Engineer: The target is a DUF721 domain-containing protein from a Saprospiraceae bacterium: MRDHESKLKDLLKNFSEQGHLKGKLLNKRIEIIWKERYQSIAVYTTKVQFKDGQLAVWVSSAPLRYELNLKKVQIILQLNEALKENLIVRLDIR

The starting antibody Fv, numbered sequentially along each chain: VH: EVQLLESGGGLVQPGGSLRLSCAASGFTFSSYAMSWVRQAPGKGLEWVSAISGSSGTTYYADSVKGRFTISRDNSKNTLYLQMNSLRAEDTAVYYCARGRDVNPGGFDLWGRGTLVTVSS VL: QSVLTQPPSVSAAPGQKVTISCSGSSSNSMLLLVSWYQQLPGTAPKLLIYDRGKRPSGIPDRFSGSKSGTSATLGITGLQTGDEADYYCGTLELTGPGIVFGGGTKLTVL

Modelled complex:
């Protein structure tokens, strides 16, 4: 009884830890692609977060944020092409 | 008052090296991104390199990447460009230009330039 | 290599108006922030227009800038003989390594 419950808890913990690590690796991969593809604005990019199809990118220049928000659809297409997967559904420039 | 002054230009043989300096005065140097922009005789402007004010992040045009190194010393209000493996096509007037951190690509202050000639 | 196209020259009489165009060379060009520069003969460039048409202090309002899609335009009204110069557009290009300039436009005031 207790061994079966303990095994289940261990499996759920291991699965949760794999999901957390996979999320951190994907977030880092997207950040690298962003900075490599958009080198001219990398210095203005202060934070990149990706979760559940939503990419959030913090940009320290207000005029640059305005221009990037006009081009969200184009940026999503370019990033998904670089990822070779349609992972990004929404882009939020902050 | 507010000014940029380049120095270090001259005649050098192909494959040689030069170091350009740009002295800044009249403003808080460390708050601004700085660039080198060059202009070959009778030609247009070409952006060469940039360095951020706070992070020290550097950027290079493809034509100079691996050969030129931009740097700054904020305690001396001075921008530098180390140019190695010089080629004839590097012959130009080199301008020091002040960028706008909040509005990238707007060079609101320029020096008078220094001439670099690469010739045998 | 420049990805911004400008007409090589334009001309007009004193008092008239001219426009100078600046456009990306391909449909993939993303002009983020466009600036305009005046270079008088034998001098360093001077910033005329930045951001979406702002003028630095000391630039008269007869100089104007606009942007539409993949192109930008510098307008100069009330032309003066002292406006005879080379004019460059520059942009922060999204997919490029940094800043890109147009090839320049020589303005002649006849």
């Amino acid at each position: 009884m207790r061994d079966h419950e303990s095994k289940l808890k261990d499996l759920l913990k291991n699965f949760s830890e794999q999901g957390h690590l996979k999320g951190k690796l994907l977030n880092k991969r997207i950040e690298i692609i962003w900075k490599e593809r958009y080198q001219s604005i990398a210095v203005y990019t202060t934070k990149v977060q990706f979760k559940d199809g939503q990419l959030a990118v913090w940009v320290s220049s207000a005029p640059l944020r305005y221009e990037l928000n006009l081009k969200k659809v184009q940026i999503i297409l370019q990033l998904n092409e670089a990822l070779k997967e349609n992972l990004i559904v929404r882009l939020d420039i902050r | 008052e507010v000014q940029l002054l380049e120095s270090g230009g001259g005649l050098v043989q192909p494959g040689g090296s030069l170091r350009l300096s740009c002295a800044a005065s009249g403003f808080t140097f460390s708050s601004y991104a700085m660039s080198w922009v060059r202009q070959a005789p009778g030609k247009g402007l070409e952006w060469v390199s940039a360095i951020s004010g706070s992070s020290g992040t550097t950027y290079y045009a493809d034509s100079v990447k691996g050969r030129f190194t931009i740097s700054r010393d904020n305690s001396k209000n001075t921008l530098y460009l180390q140019m190695n493996s010089l080629r004839a096509e590097d012959t130009a007037v080199y301008y020091c230009a002040r960028g706008r951190d909040v509005n990238p690509g707007g060079f609101d202050l320029w020096g008078r330039g220094t001439l670099v000639t690469v010739s045998s | 290599q420049s990805v911004l196209t400008q007409p090589p020259s334009v001309s007009a009489a004193p008092g008239q108006k001219v426009t100078i165009s600046c456009s990306g060379s391909s449909s993939n060009s993303m002009l983020l922030l466009v600036s305009w520069y005046q270079q008088l003969p034998g001098t360093a460039p001077k910033l005329l227009i930045y951001d979406r048409g702002k003028r630095p202090s000391g630039i008269p309002d007869r100089f104007s800038g606009s942007k539409s899609g993949t192109s930008a335009t510098l307008g100069i009204t009330g032309l003066q003989t002292g406006d005879e110069a080379d004019y460059y557009c520059g942009t922060l290009e999204l997919t490029g390594p940094g800043i890109v300039f147009g090839g320049g436009t020589k303005l002649t005031v006849l």

Analyst: Every structure and outcome here is predicted by computation, with no binding measured.

Engineer: Is heavy-chain valine 102 to isoleucine, with light-chain aspartate 51 to tyrosine, an upgrade?

Analyst: No, it's a predicted sideways move, so the starting design remains the parent. Val102, in CDR-H3, has no steady contact, whereas Ile102 hydrogen-bonds through its backbone to target Tyr44. In CDR-L2, Tyr51 rests against target Pro63 just as Asp51 does.

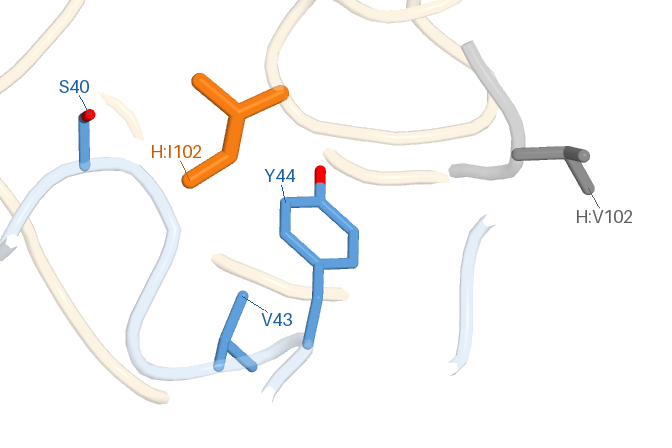
Heavy-chain valine 102 to isoleucine overlaid near target Ser40, Val43 and Tyr44, with the old side chain gray, the new orange and the target blue. Dashes in these pictures mark polar contacts in a single prediction; only those that persist from model to model count as bonds in the text.

Engineer: Where does light-chain leucine 32 to threonine, with arginine 52 to valine, stand?

Analyst: Level with the parent in the prediction, and it isn't kept. In CDR-L1, Leu32 touches target Leu64, Leu68 and Lys71; the smaller threonine retains only Leu64. Val52 gives up arginine's hydrogen bond and packing with target Tyr66. A new backbone hydrogen bond from light-chain Leu31 to target Lys71 may compensate.

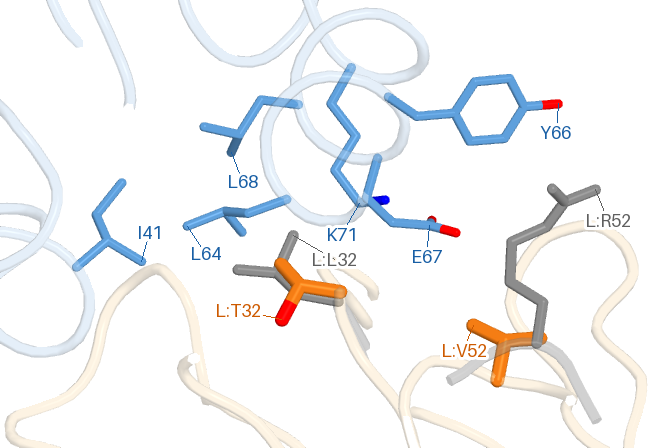
Light-chain leucine 32 to threonine and arginine 52 to valine, with target Leu64, Tyr66, Leu68 and Lys71.

Engineer: Does heavy-chain proline 104 to serine, with light-chain glycine 98 to asparagine, strengthen binding?

Analyst: No, predicted binding weakens sharply, and the candidate can't be placed reliably. In the parent, Pro104 lies against target Tyr44 and Gly98 grazes target Ser40. Losing proline's rigidity or glycine's flexibility could disturb these CDR3 loops.

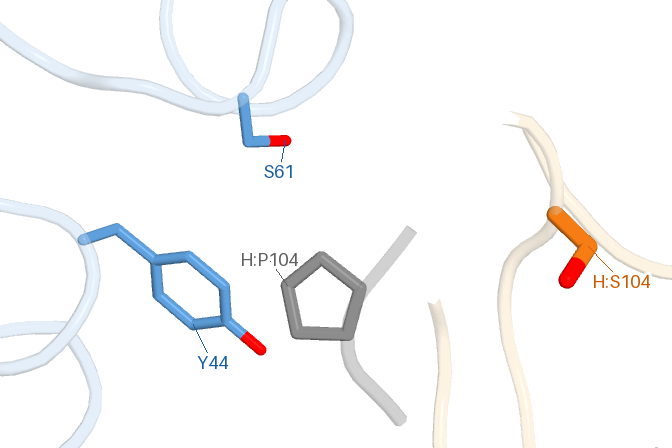
Heavy-chain proline 104 to serine, laid onto the parent's pose by target Tyr44 and Ser61.

Engineer: Tighter or looser after heavy-chain valine 102 to isoleucine alone?

Analyst: Neither, really, as modelled, so the parent stays. The longer side chain reaches target Ser40, but a hydrocarbon probably gains little against that small polar residue.

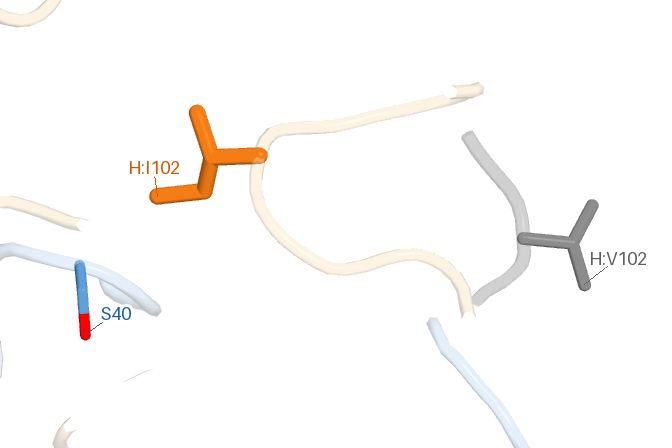
Heavy-chain valine 102 to isoleucine, overlaid beside target Ser40.

Engineer: True or false: heavy-chain asparagine 103 to serine, with light-chain methionine 30 to glutamine, boosts affinity.

Analyst: True, predicted affinity rises, and this becomes the parent. Asn103 has no steady contact, while Ser103 brushes target Ser61 and Pro63. Gln30 keeps methionine's contact with target Lys71 but loses Gln74. Heavy-chain Pro104 now reaches target Leu64, and light-chain Leu33 reaches target Glu67. The loops may sit better, though neither mutation can be credited alone.

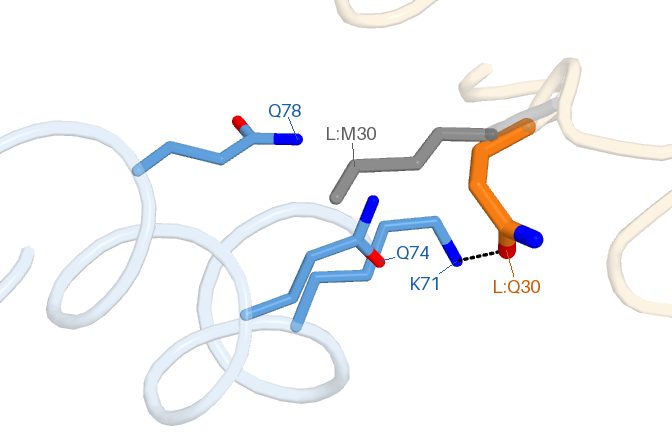
Light-chain methionine 30 to glutamine, with target Lys71, Gln74 and Gln78.

Engineer: Is heavy-chain proline 104 to alanine an upgrade?

Analyst: No, it's a predicted downgrade. Proline touches target Tyr44, Ser61 and Leu64, and alanine holds only Tyr44. Light-chain Gly96 also loses its backbone hydrogen bond to target Ser40. The ring seems to supply both packing surface and loop shape.

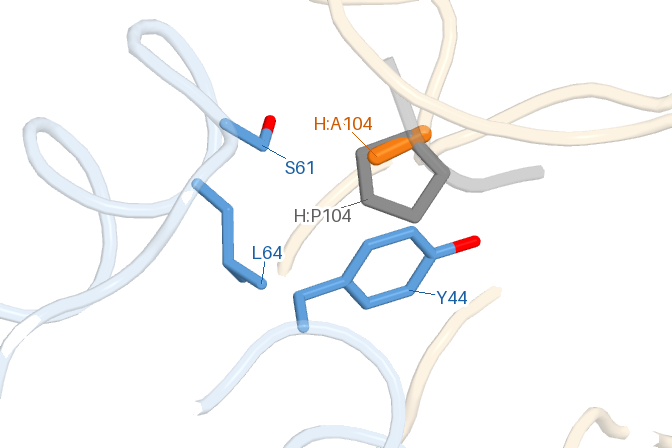
Heavy-chain proline 104 to alanine, with target Tyr44, Ser61 and Leu64.

Engineer: Where does light-chain leucine 32 to glutamine, with leucine 94 to phenylalanine, stand?

Analyst: Far behind the parent in the prediction, with no dependable pose. In the parent, Leu32 meets target Leu64 and Lys71, and Leu94, in CDR-L3, meets target Tyr38. Added polarity at the first site or bulk at the second could spoil the fit.

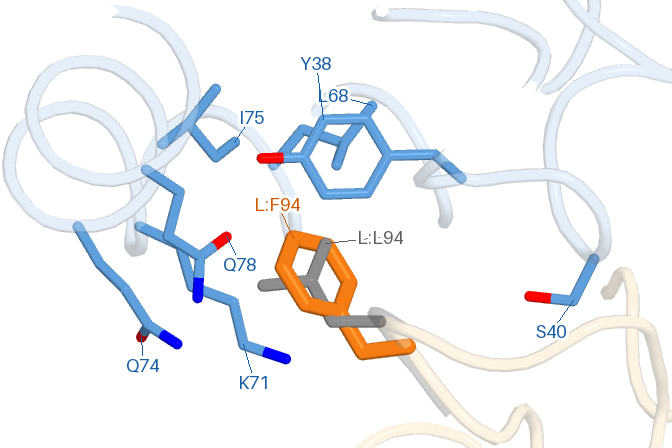
Light-chain leucine 94 to phenylalanine, with target Tyr38, Leu68 and Ile75.

Engineer: Does light-chain arginine 52 to proline, with proline 97 to tyrosine, strengthen binding?

Analyst: No, modelled binding weakens. Arg52 leans on target Tyr66 and forms a salt bridge with Glu67, and proline does neither. Tyr97 packs against target Gln39, which Pro97 only skims. Since the earlier candidate with Val52 holds level, losing arginine may not be the whole cause; proline also constrains the backbone.

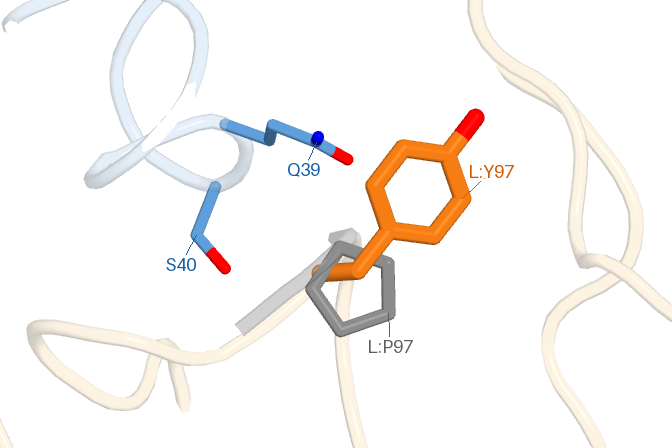
Light-chain proline 97 to tyrosine, with target Gln39 and Ser40.

Engineer: Tighter or looser after light-chain leucine 33 to tryptophan?

Analyst: Much looser by prediction, and the pose becomes uncertain. Leu33 fits against target Pro63, Leu64 and Glu67, where a double ring is probably too large.

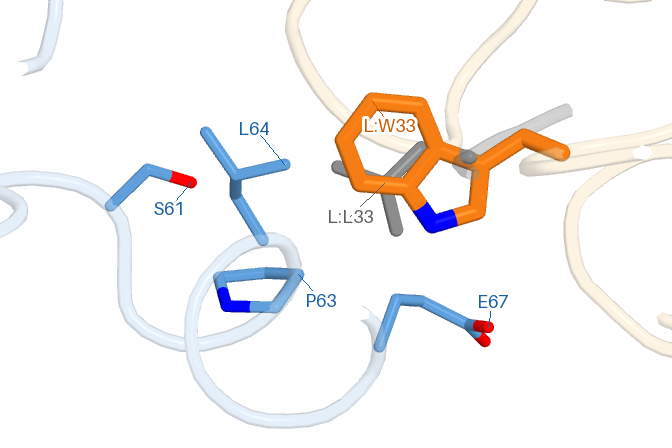
Light-chain leucine 33 to tryptophan, with target Pro63, Leu64 and Glu67.

Engineer: True or false: heavy-chain tyrosine 59 to phenylalanine, with light-chain leucine 31 to serine, boosts affinity.

Analyst: False; predicted affinity falls. Phe59, in CDR-H2, still touches target Val43 but lacks the hydroxyl that bonds to its backbone. Ser31 turns a faint contact with target Glu67 into a hydrogen bond, and backbone bonds appear elsewhere. However, light-chain Gln30, Leu32 and Leu33 each lose packing, which may outweigh those gains.

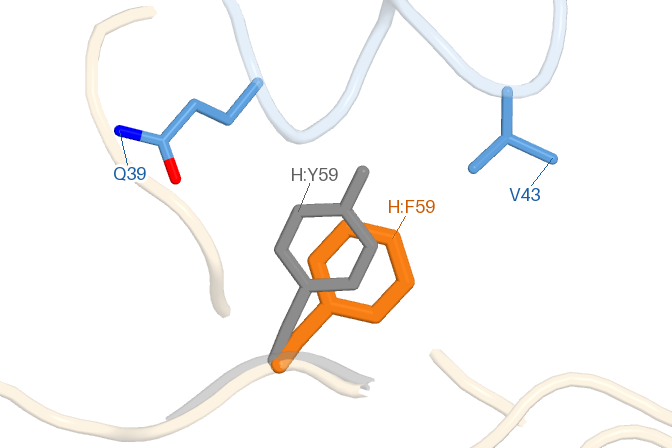
Heavy-chain tyrosine 59 to phenylalanine, overlaid by target Gln39 and Val43.

Engineer: Is heavy-chain serine 52 to glutamate, with arginine 100 to proline, an upgrade?

Analyst: No, it's a computed downgrade. Glu52 and Pro100 settle against target Val43 and Tyr44 respectively, which their predecessors hardly reach. But heavy-chain Pro104 loses target Tyr44 and Leu64, suggesting that CDR-H3 shifts at a cost.

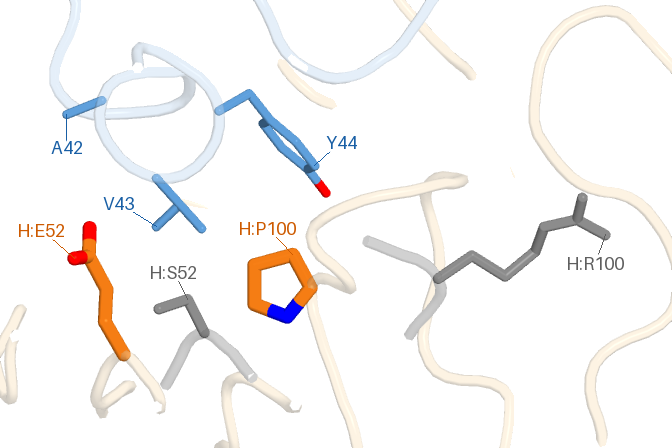
Heavy-chain serine 52 to glutamate and arginine 100 to proline, with target Val43 and Tyr44.

Engineer: Where does light-chain leucine 32 to glycine stand?

Analyst: Behind the parent, as predicted binding goes. With no side chain, it loses target Leu64 and Lys71 and merely brushes Glu67. Light-chain Gln30 lets go of Lys71 too. Threonine is tolerated in an earlier pair, so some side-chain bulk seems useful here.

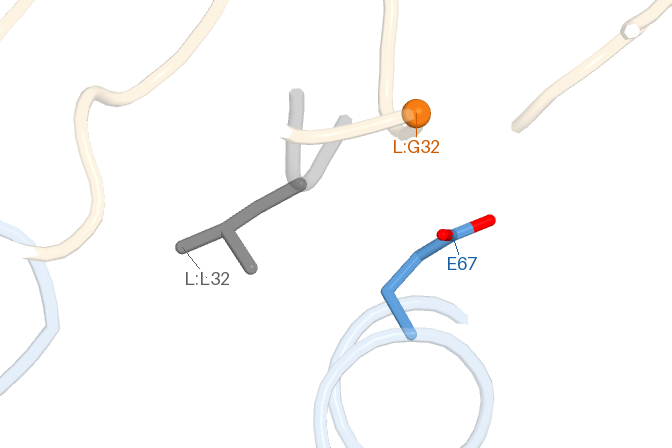
Light-chain leucine 32 to glycine, overlaid near target Glu67.

Engineer: Does light-chain leucine 92 to histidine strengthen binding?

Analyst: No, predicted binding weakens. Histidine keeps leucine's contact with target Ser40 and adds a hydrogen bond to its backbone, so the contacts don't explain the decline.

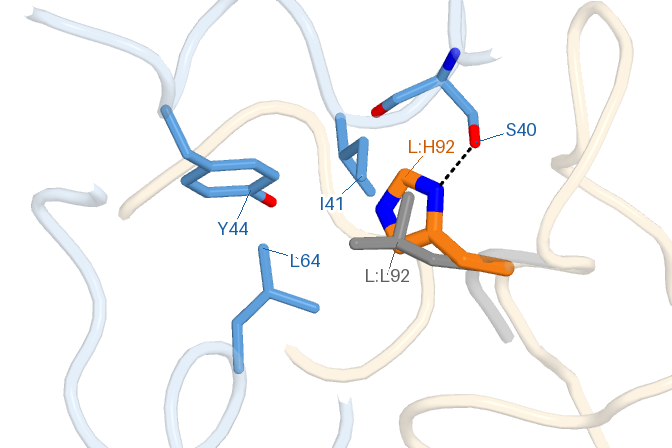
Light-chain leucine 92 to histidine, with target Ser40, Tyr44 and Leu64.

Engineer: Tighter or looser after heavy-chain tyrosine 59 to alanine, with light-chain leucine 94 to serine?

Analyst: Far looser in the model, which finds no convincing placement. The mutations remove the side chains that meet target Val43 and Tyr38, respectively, and either loss could be responsible.

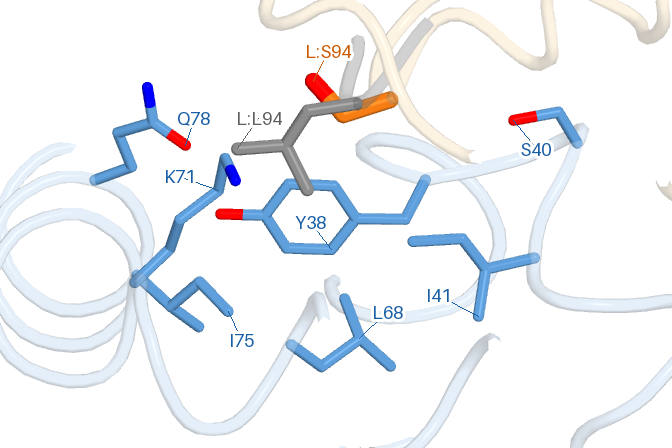
Light-chain leucine 94 to serine, with target Tyr38, Ile41 and Ile75.

Engineer: True or false: heavy-chain glycine 105 to tryptophan, with light-chain glycine 96 to serine, boosts affinity.

Analyst: True, computed affinity goes up, making this the parent. Gly105 has no steady contact, whereas tryptophan covers target Ser40, Val43 and Tyr44 and hydrogen-bonds to the Ser40 backbone. Ser96 retains a backbone bond to Ser40. The indole's broad face and NH donor plausibly help, although the mutations arrive together.

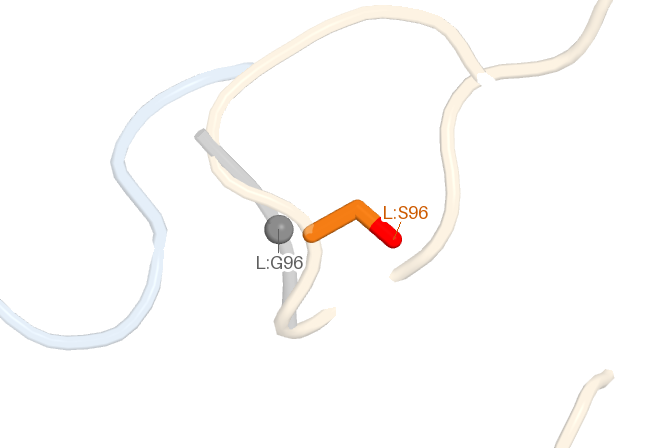
Light-chain glycine 96 to serine, with no target residue near enough to draw.

Engineer: Is heavy-chain tryptophan 105 to aspartate an upgrade?

Analyst: No, it's a large predicted downgrade. Aspartate loses all of tryptophan's contacts and only grazes target Pro63. Heavy-chain Pro104 and light-chain Leu32 and Arg52 lose packing as well. A small charged group seems a poor match for the largely nonpolar Val43 and Tyr44 patch.

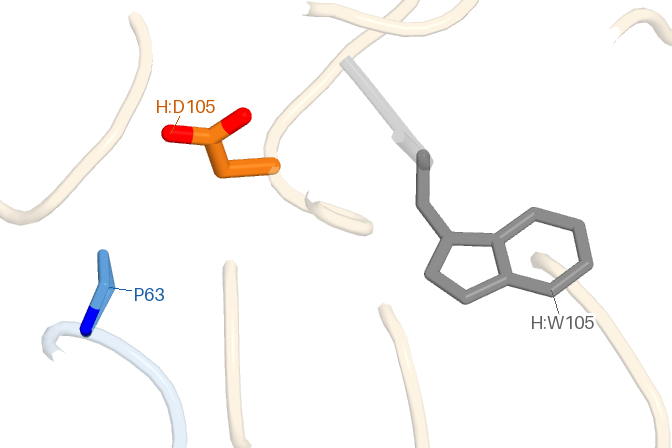
Heavy-chain tryptophan 105 to aspartate, overlaid near target Pro63.

Engineer: Where does light-chain threonine 95 to aspartate stand?

Analyst: Ahead in the prediction, so it becomes the parent. This CDR-L3 position trades packing on target Tyr38 for a salt bridge with target Arg37. The charge pairing likely outweighs that loss and light-chain Leu32's lost contact with target Lys71.

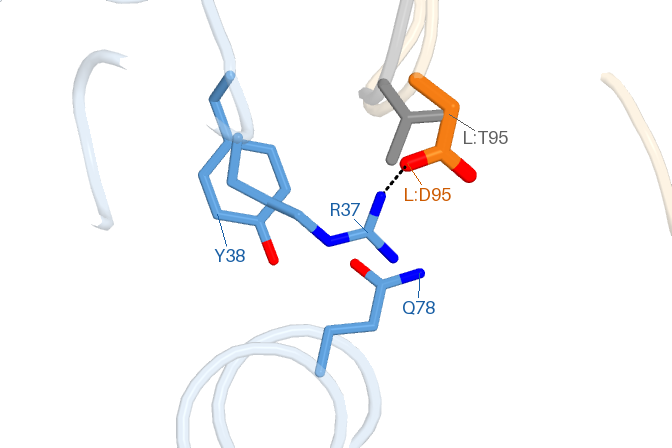
Light-chain threonine 95 to aspartate, with target Arg37, Tyr38 and Gln78.

Engineer: Does heavy-chain tryptophan 105 to phenylalanine, with light-chain aspartate 95 to glutamate, strengthen binding?

Analyst: No, predicted binding weakens greatly. Glu95 keeps the bridge to target Arg37, packs against Tyr38 and hydrogen-bonds to Gln78. Phe105 lacks the indole NH, loses target Ser40 and Val43, and scarcely reaches Tyr44. That makes it the likelier cause, though it isn't isolated.

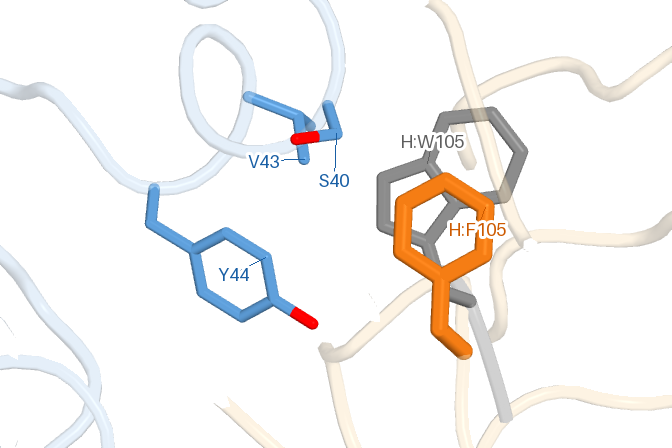
Heavy-chain tryptophan 105 to phenylalanine, with target Ser40, Val43 and Tyr44.

Engineer: Which design comes out best overall?

Analyst: The current parent, carrying heavy-chain Ser103 and Trp105 and light-chain Gln30, Asp95 and Ser96. It has a confident modelled interface and is predicted to bind far better than the start: VH: EVQLLESGGGLVQPGGSLRLSCAASGFTFSSYAMSWVRQAPGKGLEWVSAISGSSGTTYYADSVKGRFTISRDNSKNTLYLQMNSLRAEDTAVYYCARGRDVSPWGFDLWGRGTLVTVSS VL: QSVLTQPPSVSAAPGQKVTISCSGSSSNSQLLLVSWYQQLPGTAPKLLIYDRGKRPSGIPDRFSGSKSGTSATLGITGLQTGDEADYYCGTLELDSPGIVFGGGTKLTVL

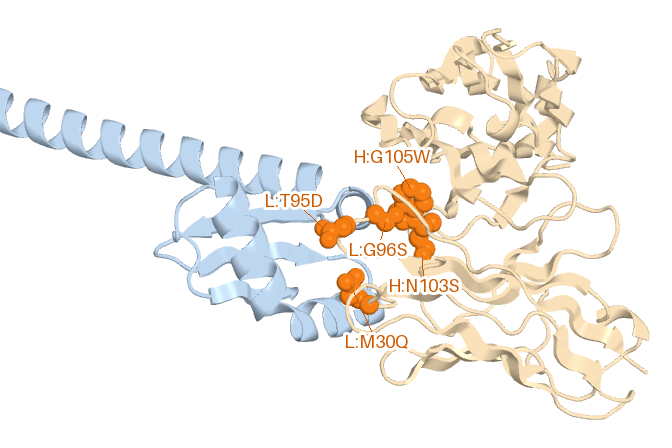
The final complex, with the target pale blue, the binder pale orange and the changed side chains as orange spheres.

Engineer: What does this target want from a binder?

Analyst: The predictions favor covering target Ser40, Val43 and Tyr44 with heavy-chain Trp105, supported by rigid Pro104 and aromatic Tyr59. Light-chain Glu93 and Ser96 add backbone hydrogen bonds to Ser40. Medium-sized hydrophobic side chains, the leucines at light-chain 32, 33, 92 and 94, suit the surface around target Tyr38, Ile41, Pro63, Leu64, Leu68 and Ile75. Light-chain Asp95 supplies an acid for target Arg37, while light-chain Arg52 and Lys67 pair with target Glu67.

They disfavor shrinking heavy-chain 104 or 105, stripping light-chain 32 of its side chain, crowding light-chain 33 and putting histidine at light-chain 92. Extra hydrogen bonds alone don't assure a predicted gain, especially when existing packing is lost.